# Reading the interface of a minibinder against a phage Cro/CI transcriptional regulator

The target is a phage Cro/CI transcriptional regulator, or possibly one domain of it: MNKKIKKGKYDVLTISNYVLKYSKQKGYFINITKLMKLLYFIQAKELVENNKKCFNEKILAWEFGPAIYEVFEKYKLMFGLNGILTNDDESIDKKTKKIIESIVEKYSDKDAMDLTNQTHSSGPWKQYWEIDKNSIKNEIPVEEIKKFYSSDKGIKEIE

The starting binder has 63 residues: SLKRMIEILREQIYDLFVLLANLKRLGDSAGNLDDYEITKTDIAVLQPILAAVEAEYRRRFGN

Modelled complex:
Amino acid sequence: MNKKIKKGKYDVLTISNYVLKYSKQKGYFINITKLMKLLYFIQAKELVENNKKCFNEKILAWEFGPAIYEVFEKYKLMFGLNGILTNDDESIDKKTKKIIESIVEKYSDKDAMDLTNQTHSSGPWKQYWEIDKNSIKNEIPVEEIKKFYSSDKGIKEIE
Amino acid sequence: SLKRMIEILREQIYDLFVLLANLKRLGDSAGNLDDYEITKTDIAVLQPILAAVEAEYRRRFGN
Repeated sequence: MNKKIKKGKYDVLTISNYVLKYSKQKGYFINITKLMKLLYFIQAKELVENNKKCFNEKILAWEFGPAIYEVFEKYKLMFGLNGILTNDDESIDKKTKKIIESIVEKYSDKDAMDLTNQTHSSGPWKQYWEIDKNSIKNEIPVEEIKKFYSSDKGIKEIE
Repeated sequence: SLKRMIEILREQIYDLFVLLANLKRLGDSAGNLDDYEITKTDIAVLQPILAAVEAEYRRRFGN
């Protein structure tokens, strides 16, 4: 049946730092809401292409789309993330960097509202948000993320 | 440019409203009430700035 999804090699803040570094080098504006959506799509691409998590932290269904508590908590009081100095990338392998870069480039011209609307209208977020709209703990299972983004509809959002 | 500045300010303000909603949902734990009030203050600072930049853009470009 299904091969077991492999554990992630990196913590989400390590991946976040590379997203921010790459975005800064390219001149792409990024805020915390967009960062969390990009991380969601990075996880989806890793799941689909490699049957593993990029990071192990849970992806939650919050009001404004997929969210990651550790990222929210780290960056919640920072205006724009492009000014943050990061020391990051010696730990991230080349294959993972390419997945990150692919997603950042794909969505470079979309703002946080665009990506929120996309995740509201497509993918597994809605099902898990609606389980309990009063909960901050609604997890979107990685199996459901992989399932949708492997489909004909979902794969276009990560390729 | 003034157009780029407007875009950035709008994106920042949107993000602060999202943050405000997330903090409200998370409740009072871990100091979220203080963060909520800081976020409201940041919005109150940025909204008049955006309005001023938008007005200057309209003045220069006939919008």

Binder helix 1 runs from target F29, N31 and T33, past A112 and M113, to an aromatic patch formed by W62, F64 and F72. Helix 2 lies against the target loop carrying K76, L77 and F79.

All structures and binding outcomes here are computed, not measured. Each variant is built on and compared with the current lead, initially the starting binder.

## L46P

How does L46P alter the way the binder recognises the target?

Result: Predicted recognition worsens.

Binder L46, in helix 2, rests against target F79. With proline, the binder cannot be placed reliably. Proline lacks a backbone NH, so it may disrupt the helix as well as this contact.

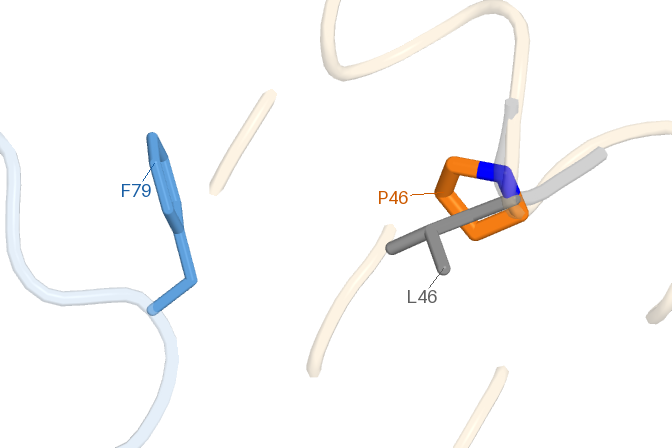
L46P beside target F79, with the old side chain gray, the new one orange and the target blue. Only one of the repeated predictions is pictured each time, with dashes for its possible hydrogen bonds; the text counts only contacts that most of the models share.

## D15E and N22M

Is this pair expected to be affinity-enhancing or affinity-reducing?

Result: It is expected to be reducing.

In helix 1, D15 hydrogen-bonds to target T33, while N22 meets target W62 and F72. The variant has no dependable pose. Longer side chains may crowd these sites, though either change could be responsible.

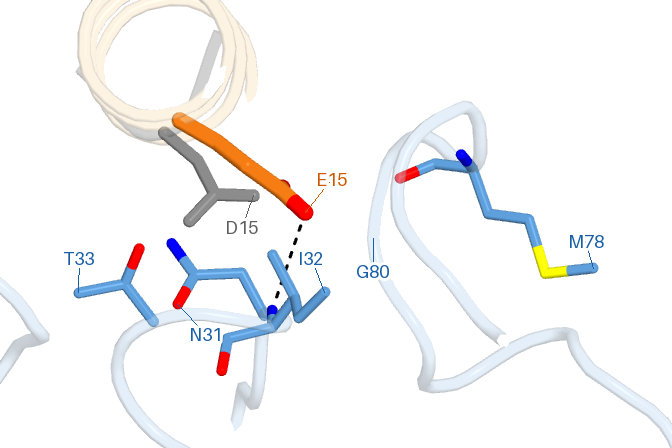
D15E with target N31, I32, T33, M78 and G80.

## L26F

Would L26F be considered an affinity-maturing change?

Result: No, predicted affinity stays about flat.

Leucine and phenylalanine at this helix 1 position both touch target W62, F72 and I136. The patch appears to accept either hydrophobic shape, and the current lead keeps leucine.

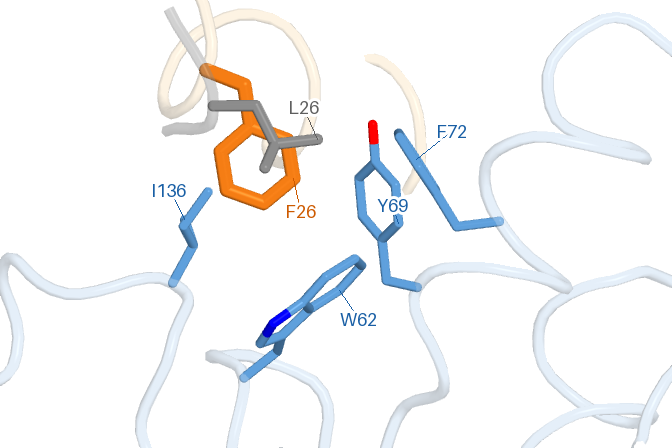
L26F among target W62, Y69, F72 and I136.

## D15S

Does D15S improve binding to the target?

Result: Yes, modelled binding improves, and this becomes the current lead.

Serine still touches target N31 and hydrogen-bonds to the T33 side chain, though the bond to its backbone goes. Binder I38 also gains contact with target L77. A small neutral hydroxyl probably costs less to bury than a carboxylate, which holds water tightly.

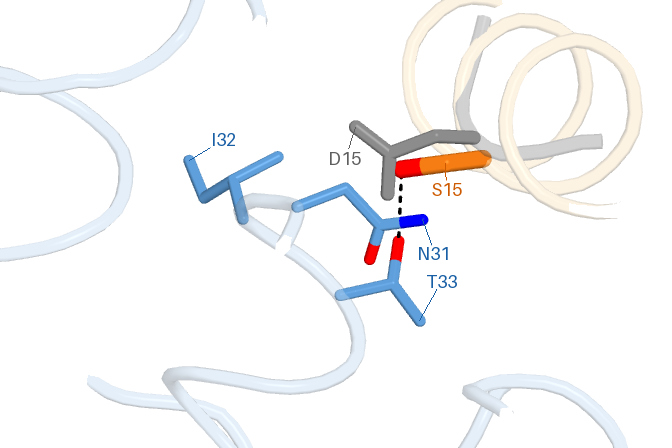
D15S beside target N31, I32 and T33.

## L16D

Should L16D be avoided?

Result: Not necessarily; it is predicted to be neutral.

In the current lead, L16 of helix 1 has no consistent target partner, whereas aspartate touches target F79. An added contact need not bring a benefit, and the change is not kept.

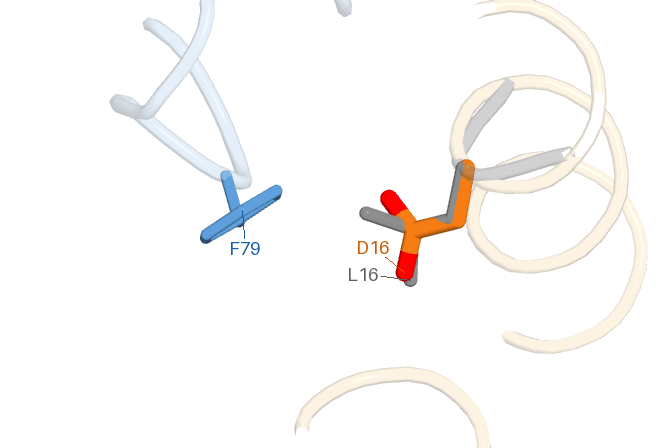
L16D next to target F79.

## E11M, L23A and N32E

How do these changes alter recognition of the target?

Result: Predicted recognition worsens sharply.

In helix 1, E11 contacts target F29, N31, D111 and A112, and L23 leans on target F72. Binder N32, in helix 2, only grazes target K76. No reliable pose emerges afterwards. Lost packing at position 23 is one possible cause, but the effects cannot be separated.

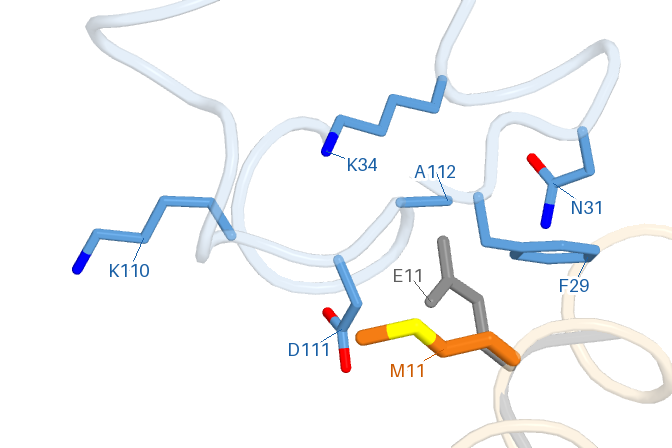
E11M overlaid on the earlier pose, near target F29, N31, D111 and A112.

## L19H, N22V and T39V

Would this combination count as affinity-maturing?

Result: No, it erodes predicted affinity.

In helix 1, H19 keeps leucine's contacts with target F72 and K76, adding I32 and a hydrogen bond to the K76 backbone. Binder V22 retains target W62 and F72, and position 39 in helix 2 stays peripheral. However, binder L26 loses target F72, so the new arrangement may disturb nearby packing.

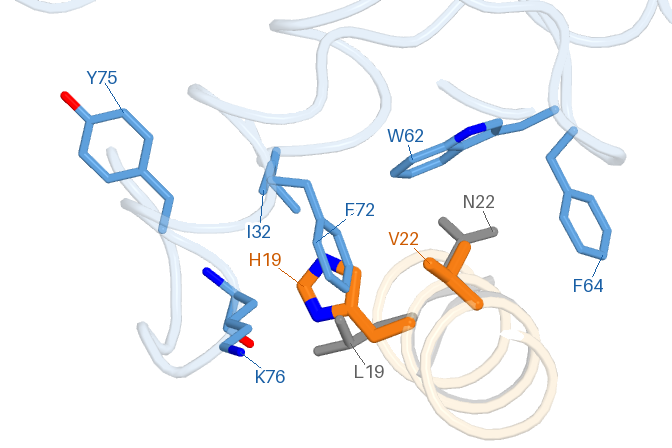
L19H and N22V with target I32, W62, F64, F72, Y75 and K76.

## V18F, L23W and R25Y

Do these changes improve binding?

Result: No, they make modelled binding much worse.

These helix 1 residues meet different parts of the target: V18 touches F64, L23 touches F72, and R25 reaches W129, K133 and I136. The variant cannot be positioned with confidence, perhaps because the bulky rings do not all fit.

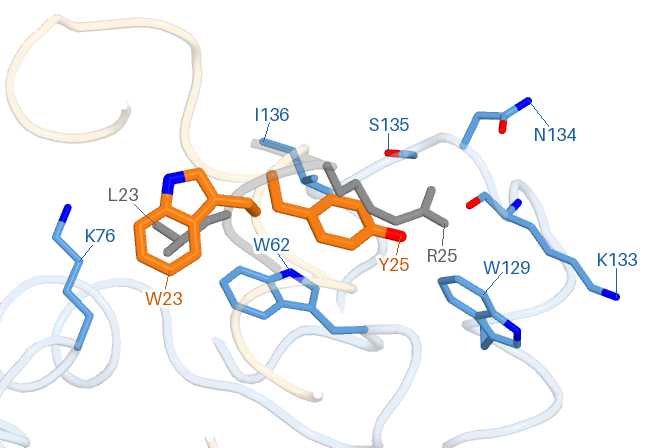
R25Y and L23W overlaid on the earlier pose, near target W62, K76, W129, K133 and I136.

## S15A and D35S

Should this pair be avoided?

Result: Yes, predicted binding drops steeply.

Alanine removes the hydroxyl that binder S15 offers target T33. In helix 2, D35S removes the charge that forms a salt bridge with target K76. The resulting pose is uncertain, and either loss could explain the drop.

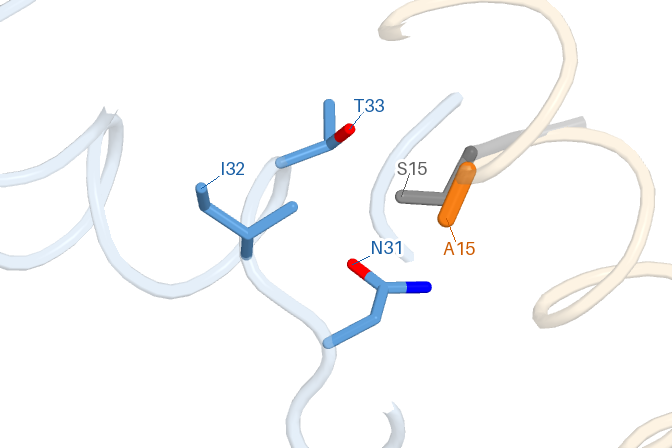
S15A overlaid on the earlier pose, beside target N31, I32 and T33.

## Y14K

Is Y14K expected to enhance or reduce affinity?

Result: It is expected to reduce it greatly.

Binder Y14, in helix 1, lies against target A112 and M113 and hydrogen-bonds to T116. Lysine alone is enough to leave no trustworthy pose. A flexible, charged chain seems a poor substitute for a flat ring tipped with a hydroxyl.

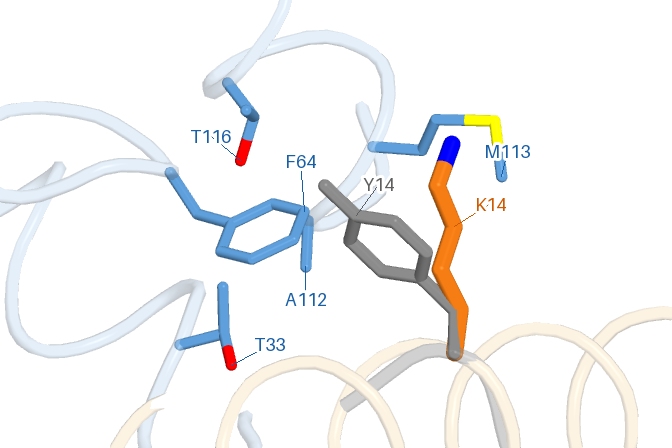
Y14K overlaid on the earlier pose, with target T33, F64, A112, M113 and T116.

## E11S, Y14A and V18I

Would these changes mature affinity?

Result: No, computed affinity erodes severely.

All sit in helix 1, with E11 by target F29 and D111, Y14 by A112 and M113, and V18 by F64. The variant finds no convincing placement. Given Y14K, losing the tyrosine is a reasonable suspect, but this variant cannot assign blame.

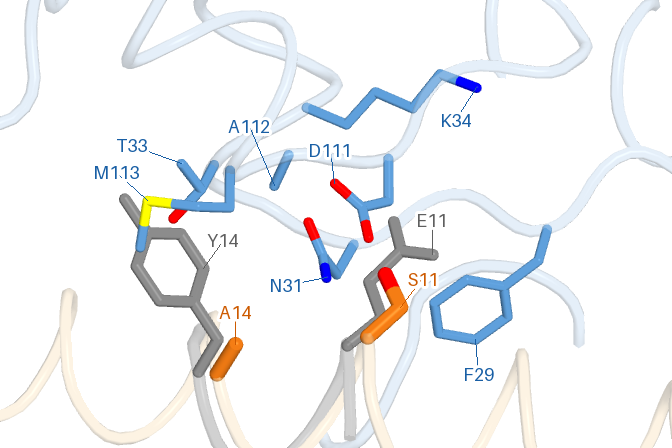
E11S and Y14A near target F29, N31, D111, A112 and M113.

## L19T and R25A

Does this pair improve binding to the target?

Result: Yes, predicted binding improves greatly, and both changes enter the current lead.

In helix 1, T19 keeps target F72 but releases K76. Binder A25 gives up target W129 and the hydrogen bond to the K133 backbone, and only brushes I136. Meanwhile, binder V18 gains target T33. The contacts do not readily explain the gain. Smaller side chains may let the helix settle better, but neither change is tested alone.

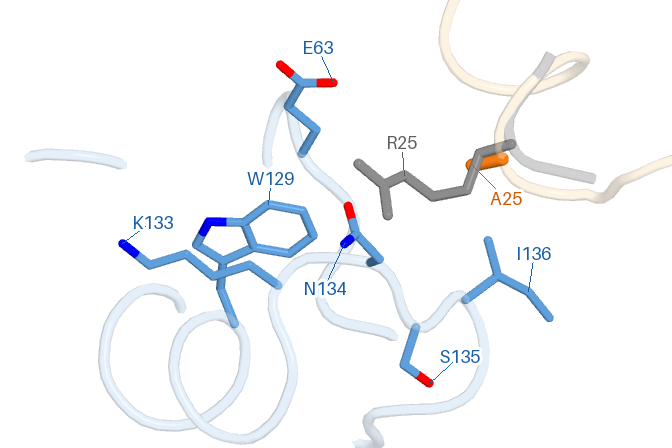
R25A with target E63, W129, K133, N134, S135 and I136.

## E11S

Should E11S on its own be avoided?

Result: No, it boosts modelled binding and joins the current lead.

Serine gives up target F29, D111 and A112, but keeps the backbone hydrogen bond to N31 and adds another to that residue. Binder S15 gains a bond to the target T33 backbone, while V18 loses T33. A short polar group appears to suit this spot. Notice that a change from a losing combination can help when made alone in a later design.

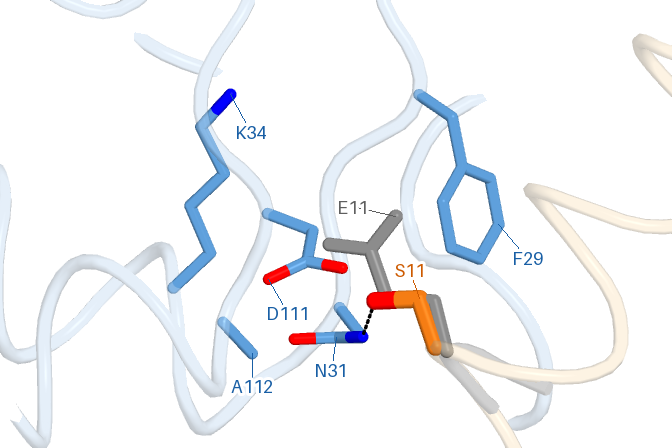
E11S beside target F29, N31, K34, D111 and A112.

## S11Y

How does S11Y alter recognition?

Result: Predicted recognition becomes far worse.

Tyrosine restores packing against target F29 and D111 but loses serine's extra hydrogen bond to N31, and binder Q12 loses target F29. Since both glutamate and tyrosine trail serine, small size and hydrogen-bond geometry probably matter more here than charge alone.

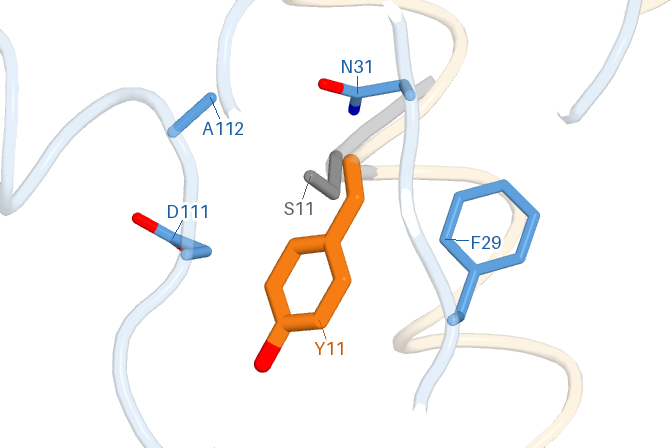
S11Y with target F29, N31, D111 and A112.

## R4S

Is R4S expected to be affinity-enhancing or affinity-reducing?

Result: It is expected to be neither.

Binder R4, early in helix 1, hydrogen-bonds to the backbone of target G27, while serine makes no lasting contact. This bond at the rim seems dispensable, although the current lead retains arginine.

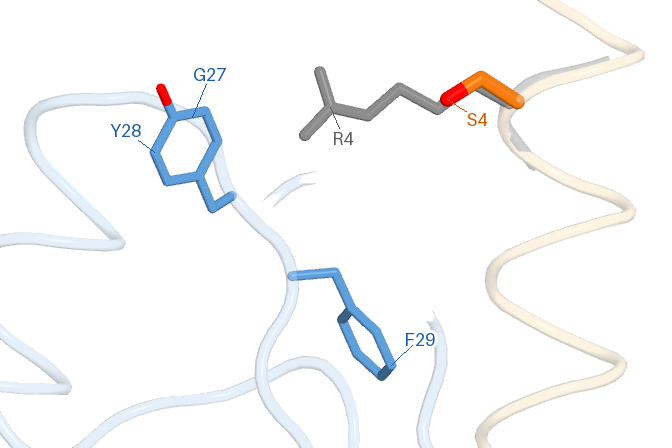
R4S near target G27, Y28 and F29.

## E7R, G31E and D34R

Would this set be considered affinity-maturing?

Result: Yes, it matures predicted affinity, and the whole set is kept.

In helix 2, E31 forms a salt bridge with target K76 where glycine had no stable contact, despite also approaching the negatively charged target E73. Binder positions 7 (helix 1) and 34 (helix 2) have no steady target partner before or after. The bridge may help, as may replacing a flexible glycine in a helix or shifting the surface charge, but no change is isolated.

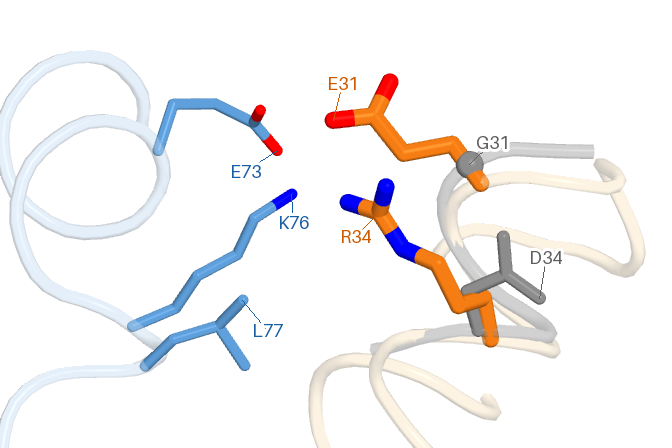
G31E and D34R with target E73, K76 and L77.

## The final design

The best design carries E7R, E11S, D15S, L19T, R25A, G31E and D34R. Its interface is confidently modelled, and it is predicted to bind far better than the start.

Its sequence is: SLKRMIRILRSQIYSLFVTLANLKALGDSAENLRDYEITKTDIAVLQPILAAVEAEYRRRFGN

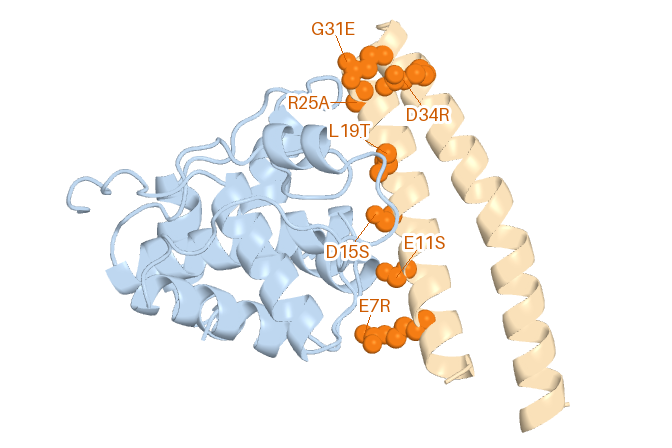
The final complex, with the target pale blue, the binder pale orange and side chains that differ from the start as orange spheres.

## What this target wants from a binder

The predictions favor small hydroxyl side chains at binder positions 11 and 15, hydrogen-bonding to target N31 and T33, and a tyrosine at 14 against target A112, M113 and T116. Binder V18, A21, N22, L23 and L26 cover the aromatic patch, with phenylalanine also tolerated at 26. The compact T19 and A25 are favored as a pair.

On helix 2, the preferred design places acidic residues at 31 and 35 beside target K76, and hydrophobic I38 and L46 against target L77 and F79.

The predictions argue against proline at binder position 46, tyrosine at 11 and lysine at 14. They also disfavor several combinations: lengthening 15 and 22, putting large rings at 18, 23 and 25, and removing both the hydroxyl at 15 and the charge at 35. Overall, a close fit along helix 1 appears to matter more than extra contacts from larger side chains.